The target is 5'-methylthioadenosine/S-adenosylhomocysteine nucleosidase from an unclassified Moorena.

Target sequence: MNRAVILTAIPVEYIAVKAHLSNIQEEEHEQGTVYELGQFSDNGKSWEVGIVEIGPGNTRAAMETERAIAYFDPDVVLCF

Starting antibody Fv, numbered sequentially along each chain: VH: EVKLEESGGGLVQPGGSMKLSCAASGFTFSTANMDWVRQSPEKGLEWVAEIEKRAFNSAIHYAESVKGRFTVSRDDSKSSVYLQMNSLRAEDTGIYYCSGDYLLYWGQGTLVTVSA VL: QVVLTQSPGIMSASPGEKVTITCSASSSVNGMYWFQQKPGTSPKLWIYSDLPIASGVPARFRGSGSGTSYSLTISRMEAEDAATYYCQQLQNNVYTFGGGTKLEIK

A model of the two together, with the target as the first chain:
């Protein structure tokens, strides 16, 4: 199972990512962050993809990135 | 496959109240911000209110023209969003759309007429 | 809060003509959403800046601009393009729309 975490900062990026995912569900981190998880298939490979919509501010973005990485242990992290 | 269906519109006198409902299907409702947008010939499209997704603690925002008179709410277990409108004025007349996920999804609208 | 001013309010174009609709913002914004609405239907999110969003947006539609000045261009008008177009932006949790441009086919 391939796992990715995508962090998005503006609504259009979030919408674009979300539009490519299926079966989106929510998952809550112990410290209160709510993740949106969906599935994406590419060339016969299946990905479990977590989306984190983040607000402005480098400190908050860095914290949420580190929290998501620890929570998911993803193979890929993308920041938009 | 995404469907938003508004209901509850009609004729009401100035100073009256009305509650609009919007039932959603075809997407994960709790992950979408939900909005009310109205349209009239005089003012065109006008955003009214937003209630944010659960991940943002369902925070609420209003247009200045409706603050203190309108209340937006959501019930994620019913995939529904609501707009309670009080102290209605003639300028509140228009088609009220339910919209979702940063205005990506739209219902067909419900007509609200505020007239003596 | 940001005020969006669209121009023109109404215009007509013959098939094959180039159409340009403008939207000016009272302060700088990061991009511009464009909606298409046909009579008797709800608005549809059409384009964000130069990115098509709705399915089936023809390649003849292009968005451009930055800062306070944005435009939507149709390189060759077709009858199906007749509609009202609205610019829109989201800033500080407030959505604002332009006044709309009604585009008619001659």
């Amino acid at each position: 199972m391939n796992r990715a975490v995508i962090l998005t900062a503006i609504p259009v990026e979030y919408i674009a990512v979300k539009a490519h995912l299926s079966n989106i569900q929510e998952e809550e981190h112990e410290q209160g962050t709510v993740y949106e998880l969906g599935q994406f298939s590419d060339n016969g490979k299946s990905w479990e993809v977590g989306i984190v919509e983040i607000g402005p501010g480098n400190t908050r973005a860095a914290m949420e990135t580190e929290r998501a990485i620890a929570y998911f242990d993803p193979d890929v992290v993308l920041c938009f | 496959e995404v469907k938003l269906e508004e209901s509850g519109g009609g004729l009401v006198q100035p100073g009256g109240s009305m509650k609009l409902s919007c039932a959603a299907s075809g997407f994960t409702f709790s992950t979408a911000n939900m909005d009310w947008v109205r349209q009239s010939p005089e003012k065109g499209l006008e955003w009214v209110a937003e209630i944010e997704k659960r991940a943002f603690n369902s925070a609420i925002h209003y247009a200045e023209s409706v603050k203190g008179r309108f209340t937006v709410s959501r019930d994620d277990s019913k995939s529904s969003v609501y707009l309670q409108m009080n102290s209605l004025r003639a300028e509140d007349t228009g088609i009220y759309y339910c919209s979702g996920d940063y205005l990506l999804y739209w219902g067909q609208g419900t007509l609200v007429t505020v007239s003596a | 809060q940001v005020v969006l001013t669209q121009s023109p309010g109404i215009m007509s174009a013959s098939p094959g003509e180039k159409v340009t609709i403008t939207c000016s913002a009272s302060s700088s914004v990061n991009g511009m959403y464009w909606f298409q609405q046909k009579p008797g239907t709800s608005p549809k999110l059409w384009i964000y800046s130069d990115l098509p969003i709705a399915s089936g947006v023809p390649a003849r539609f292009r968005g451009s601009g930055s800062g306070t000045s944005y435009s939507l261009t149709i390189s060759r008008m077709e009858a199906e393009d007749a509609a009202t177009y609205y610019c829109q932006q989201l800033q500080n949790n407030v959505y604002t729309f332009g006044g709309g441009t009604k585009l008619e086919i001659k």

Every structure and every effect on binding described here comes from computation, not from measurement.

The first mutant, heavy F56Y in CDR-H2, scores below the starting design, which remains the incumbent. Heavy Phe56 rests against the target's Glu53, and tyrosine adds only a hydroxyl to its ring. The mutant cannot be placed reliably on the target, so contacts do not explain the loss, although the site may lack room for a larger aromatic side chain.

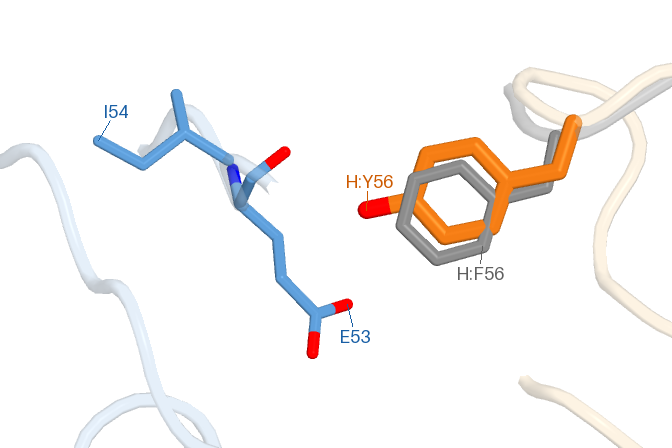
Heavy F56Y is overlaid on the incumbent's pose, with the old side chain in gray, the new one in orange and target Glu53 and Ile54 in blue. The close-ups each come from a single predicted structure, whose polar contacts are dashed; the discussion ignores those that don't recur across predictions.

Light Y48S, a framework substitution, scores below the incumbent. Light Tyr48 lies against Val12 on a target helix. No dependable pose emerges with serine, but such a small, polar side chain would probably leave the hydrophobic valine uncovered.

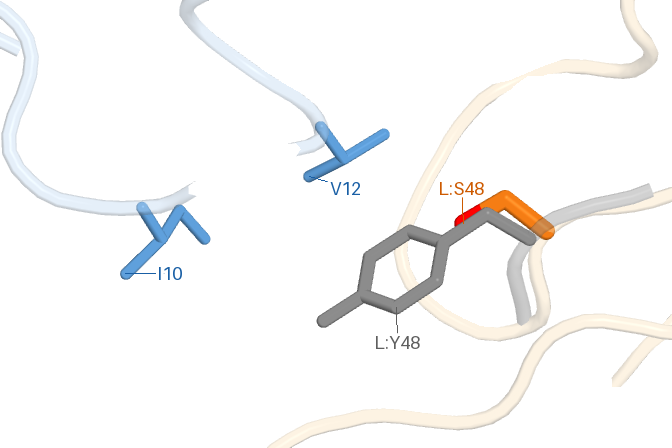
Light Y48S is overlaid on the incumbent's pose beside target Ile10 and Val12.

At the same position, light Y48I also scores below the incumbent. Isoleucine is hydrophobic and could in principle suit target Val12, yet the model finds no convincing arrangement. Together with the serine result, this suggests that the reach or flat face of tyrosine matters more than hydrophobicity alone.

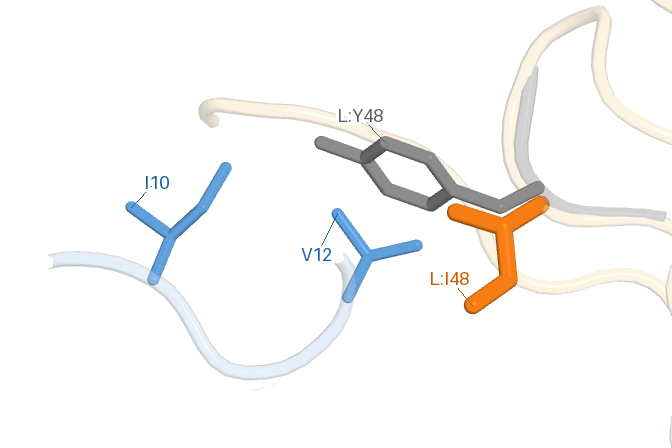
Light Y48I is shown on the incumbent's pose with target Ile10 and Val12.

Combining heavy K53R in CDR-H2 with heavy D101I in CDR-H3 gives a mutant that scores below the incumbent. Heavy Lys53 forms salt bridges with target Glu36 and Glu53 and a hydrogen bond with target Tyr14, while heavy Asp101 pairs with target Lys18. Arginine preserves the positive charge, whereas isoleucine removes the negative one. The new contacts are uncertain, and this mutant alone cannot separate the two effects.

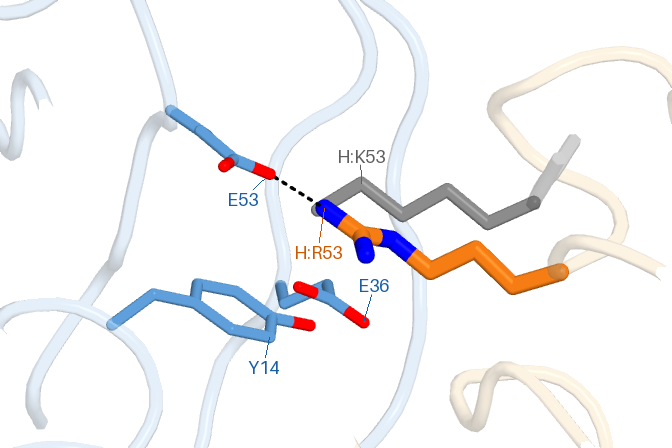
Heavy K53R is shown with target Tyr14, Glu36 and Glu53.

Heavy T28L in CDR-H1, together with heavy R54K in CDR-H2, scores far below the incumbent. Heavy Thr28 hydrogen-bonds to the backbone of target Ile24, and heavy Arg54 forms a salt bridge with target Glu26. Leucine has no hydroxyl for the first interaction, and lysine offers less reach and fewer hydrogen-bond donors for the second. Either could be responsible, and the mutant has no trustworthy pose to inspect.

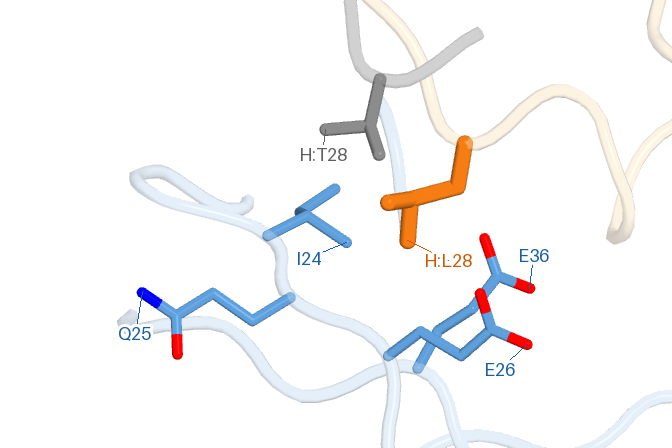
Heavy T28L appears beside target Ile24, Gln25, Glu26 and Glu36.

With heavy Y102E in CDR-H3, the design scores far below the incumbent. Heavy Tyr102 nestles against Pro11, Tyr14 and Ile15 of the target helix and hydrogen-bonds to target Glu53. The mutant's placement is unresolved, but glutamate probably costs twice, by removing the ring from a hydrophobic patch and by bringing a negative charge toward another carboxylate.

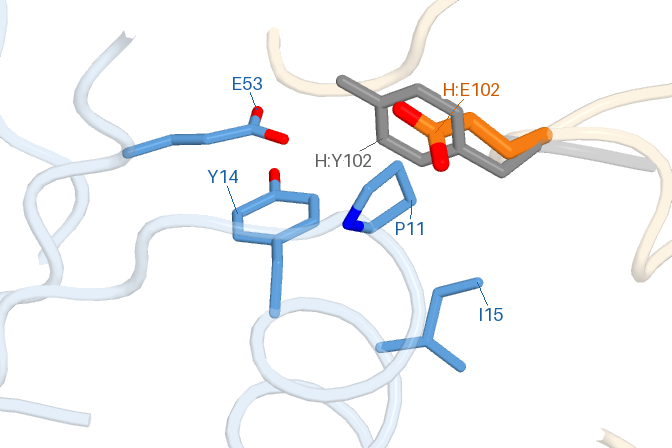
Heavy Y102E is overlaid on the incumbent's pose among target Pro11, Tyr14, Ile15 and Glu53.

The next mutant pairs heavy T28V with heavy A55G and scores below the incumbent. Valine keeps the shape of threonine but cannot make its hydrogen bond to target Ile24. Glycine removes the CDR-H2 methyl group that touches target Val34 and may also loosen the loop. The complex is not modelled with confidence, and neither substitution can be singled out.

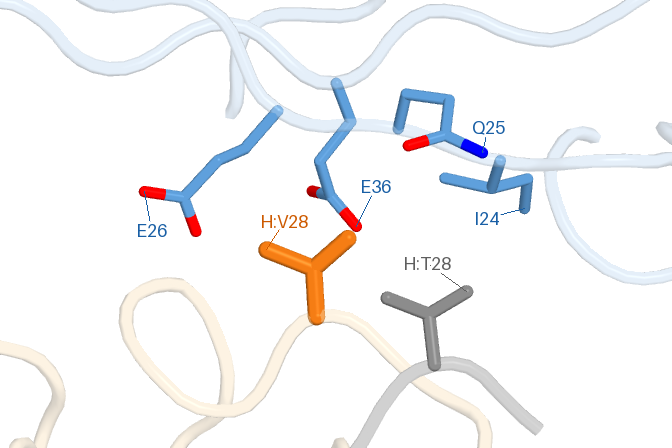
Heavy T28V is drawn with target Ile24, Gln25, Glu26 and Glu36.

Heavy R54G plus heavy Y102R scores far below the incumbent. Glycine cannot keep the salt bridge to target Glu26. Arginine at heavy position 102 might complement target Glu53, but it is probably a poor replacement for a ring lying against the helix. No reliable pose is available, and both changes may contribute.

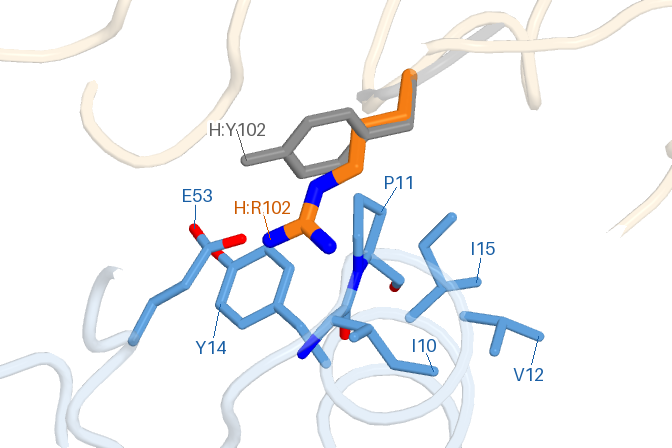
Heavy Y102R is placed on the incumbent's pose near target Pro11, Tyr14, Ile15 and Glu53.

A mutant carrying heavy A55S and heavy F56M scores about level with the incumbent and is not carried forward. Serine touches target Val34 as alanine does, and methionine takes over the contact of phenylalanine with target Glu53. The preserved contacts fit the unchanged result and suggest that heavy position 56 does not strictly need a ring.

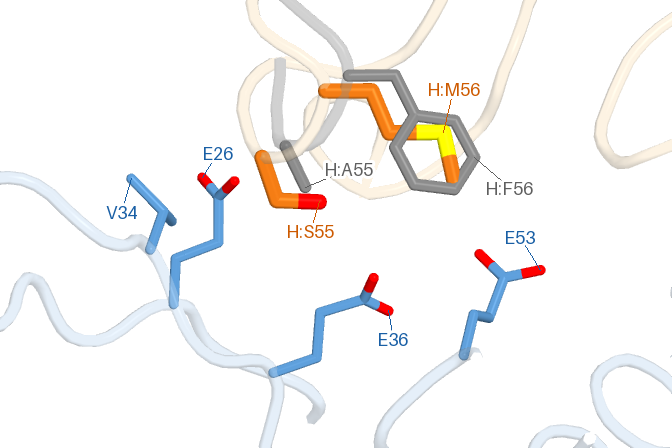
Heavy A55S and F56M are shown with target Glu26, Val34, Glu36 and Glu53.

On its own, heavy K53R scores far above the incumbent and replaces it. Arginine retains the hydrogen bond to target Tyr14 and the salt bridges to target Glu36 and Glu53, and now also presses against Tyr14 and Glu36. Its broad, flat guanidinium group appears to fill this acidic site better than the tip of lysine does. Elsewhere, heavy Ala55 gains contact with target Glu36, while heavy Asp101 loses its packing against target Lys18 but keeps the salt bridge. The earlier loss with K53R and D101I together now points to the isoleucine, showing how one substitution can mask the benefit of another.

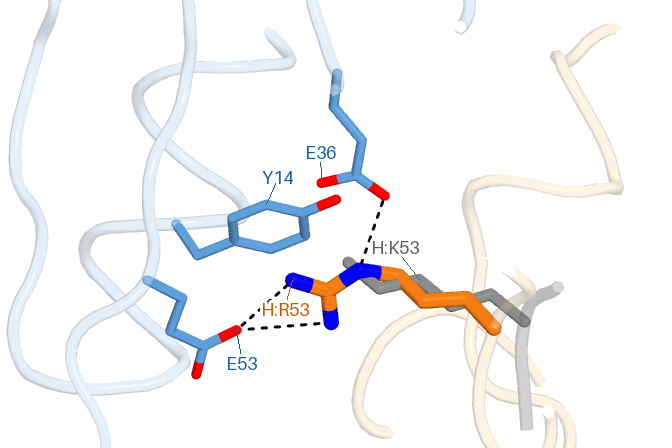
Heavy K53R appears among target Tyr14, Glu36 and Glu53.

Added to this new incumbent, heavy F56Q and heavy L104M score neither clearly above nor below it, and they are not kept. Glutamine only grazes target Glu53, where phenylalanine makes fuller contact, and methionine in CDR-H3 meets target Ile15 much as leucine does. Unless the two effects cancel, close packing at heavy position 56 seems to contribute little.

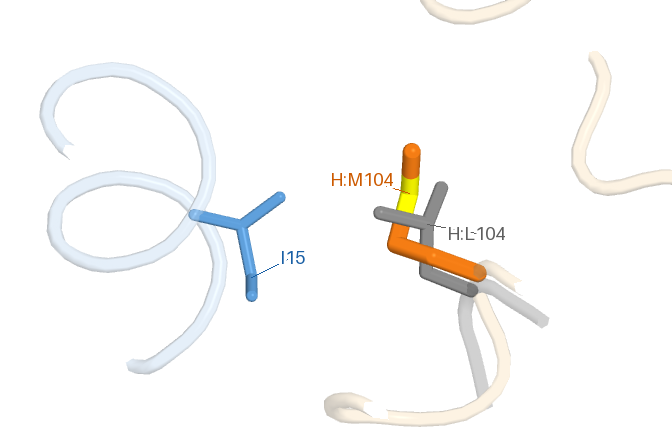
Heavy L104M is shown beside target Ile15.

Heavy F56W with light L90S scores far below the incumbent. Tryptophan enlarges the ring next to target Glu53, while serine replaces a CDR-L3 leucine that only brushes target Pro11. The resulting pose is uncertain. Crowding at heavy position 56 would fit the loss with tyrosine and the apparent tolerance of flexible methionine and glutamine, but light Leu90 could also be supporting the antibody's own loops.

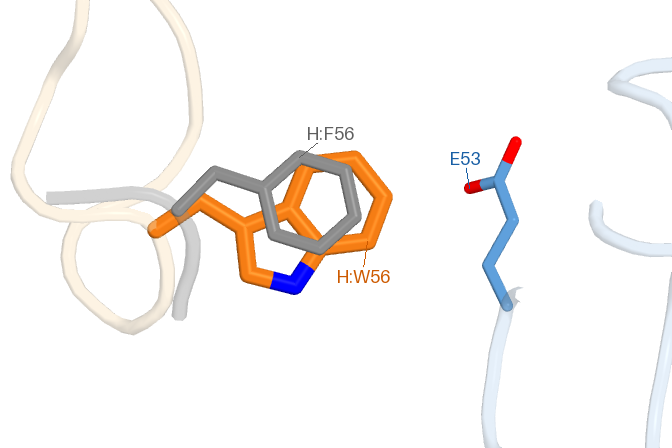
Heavy F56W is overlaid on the incumbent's pose next to target Glu53.

The single substitution heavy D101Y scores far below the incumbent. In the incumbent, heavy Asp101 touches target Ile15 and forms a salt bridge with target Lys18. The tyrosine mutant has no well-defined placement. Like isoleucine before it, tyrosine is bulkier and uncharged, which suggests that the target lysine needs an acidic partner here.

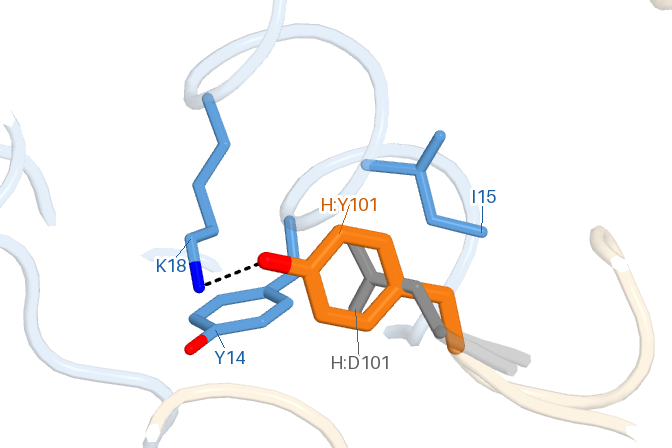
Heavy D101Y is drawn with target Tyr14, Ile15 and Lys18.

Light Y48D combined with light L90I scores far below the incumbent. Light Tyr48 now covers both Ile10 and Val12 of the target, and aspartate would put a short, charged side chain against that hydrophobic surface. Isoleucine at light position 90 shifts the branching of a side chain that scarcely reaches target Pro11. The earlier losses at light position 48 make aspartate the likelier cause, but the pose is unreliable and the two effects are not separated.

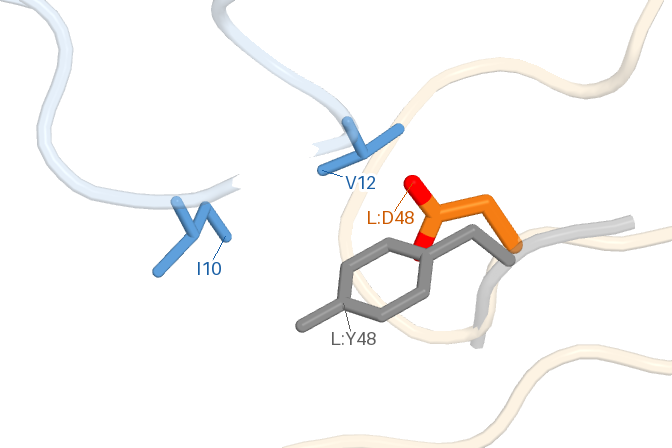
Light Y48D is overlaid on the incumbent's pose beside target Ile10 and Val12.

With heavy D101E and light Q91E, the mutant scores above the incumbent, and both substitutions are kept. Heavy Glu101 maintains the salt bridge to target Lys18 and packs against that lysine instead of target Ile15, plausibly because of its extra methylene group. Light position 91, in CDR-L3, makes no persistent target contact as either glutamine or glutamate. The visible change is thus in the heavy chain, but neither substitution is tested alone, so the gain belongs to the pair.

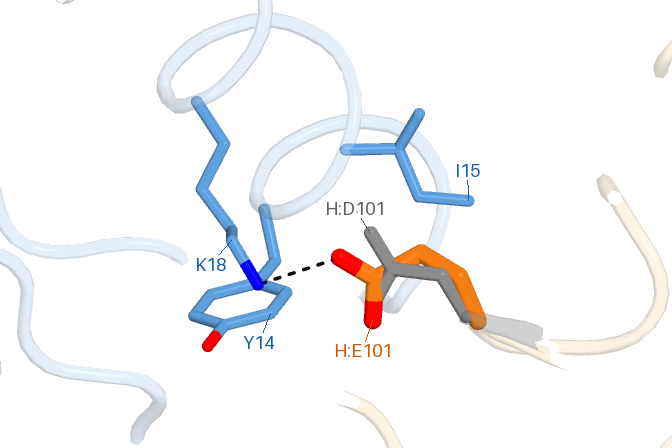
Heavy D101E is shown with target Tyr14, Ile15 and Lys18.

The best design overall carries heavy K53R, heavy D101E and light Q91E. It scores far above the starting design, and its interface is predicted with moderate confidence.

Final antibody Fv: VH: EVKLEESGGGLVQPGGSMKLSCAASGFTFSTANMDWVRQSPEKGLEWVAEIERRAFNSAIHYAESVKGRFTVSRDDSKSSVYLQMNSLRAEDTGIYYCSGEYLLYWGQGTLVTVSA VL: QVVLTQSPGIMSASPGEKVTITCSASSSVNGMYWFQQKPGTSPKLWIYSDLPIASGVPARFRGSGSGTSYSLTISRMEAEDAATYYCQQLENNVYTFGGGTKLEIK

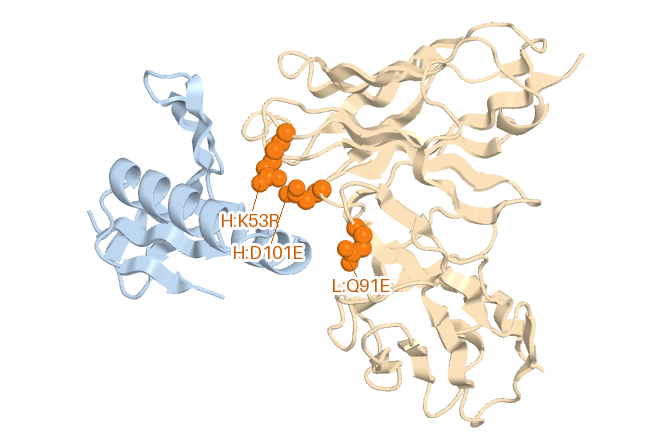
The whole final complex is shown with the target in pale blue, the binder in pale orange and the side chains that differ from the start as orange spheres.

Against this target, the predictions favor a binder that matches the surface charges and covers the exposed helix with aromatic rings. The clearest preference is for arginine at heavy position 53, between target Tyr14, Glu36 and Glu53. Heavy Arg54 adds salt bridges to target Glu26 and Glu28 in the final model. Heavy position 101 is best kept acidic for target Lys18, with glutamate favored when accompanied by light Glu91. Tyrosine is preferred both at heavy position 102, against target Pro11, Tyr14, Ile15 and Glu53, and at light position 48, against target Ile10 and Val12. Small hydroxyl-bearing residues, heavy Thr28, Ser30 and Thr31, supply further modelled hydrogen bonds, although the last two are never varied.

The predictions disfavor exchanging either tyrosine for a smaller or charged residue, placing a bulky uncharged side chain at heavy position 101, and using an aromatic larger than phenylalanine at heavy position 56. They also lean against replacing heavy Thr28 or Arg54, though that evidence comes only from paired substitutions.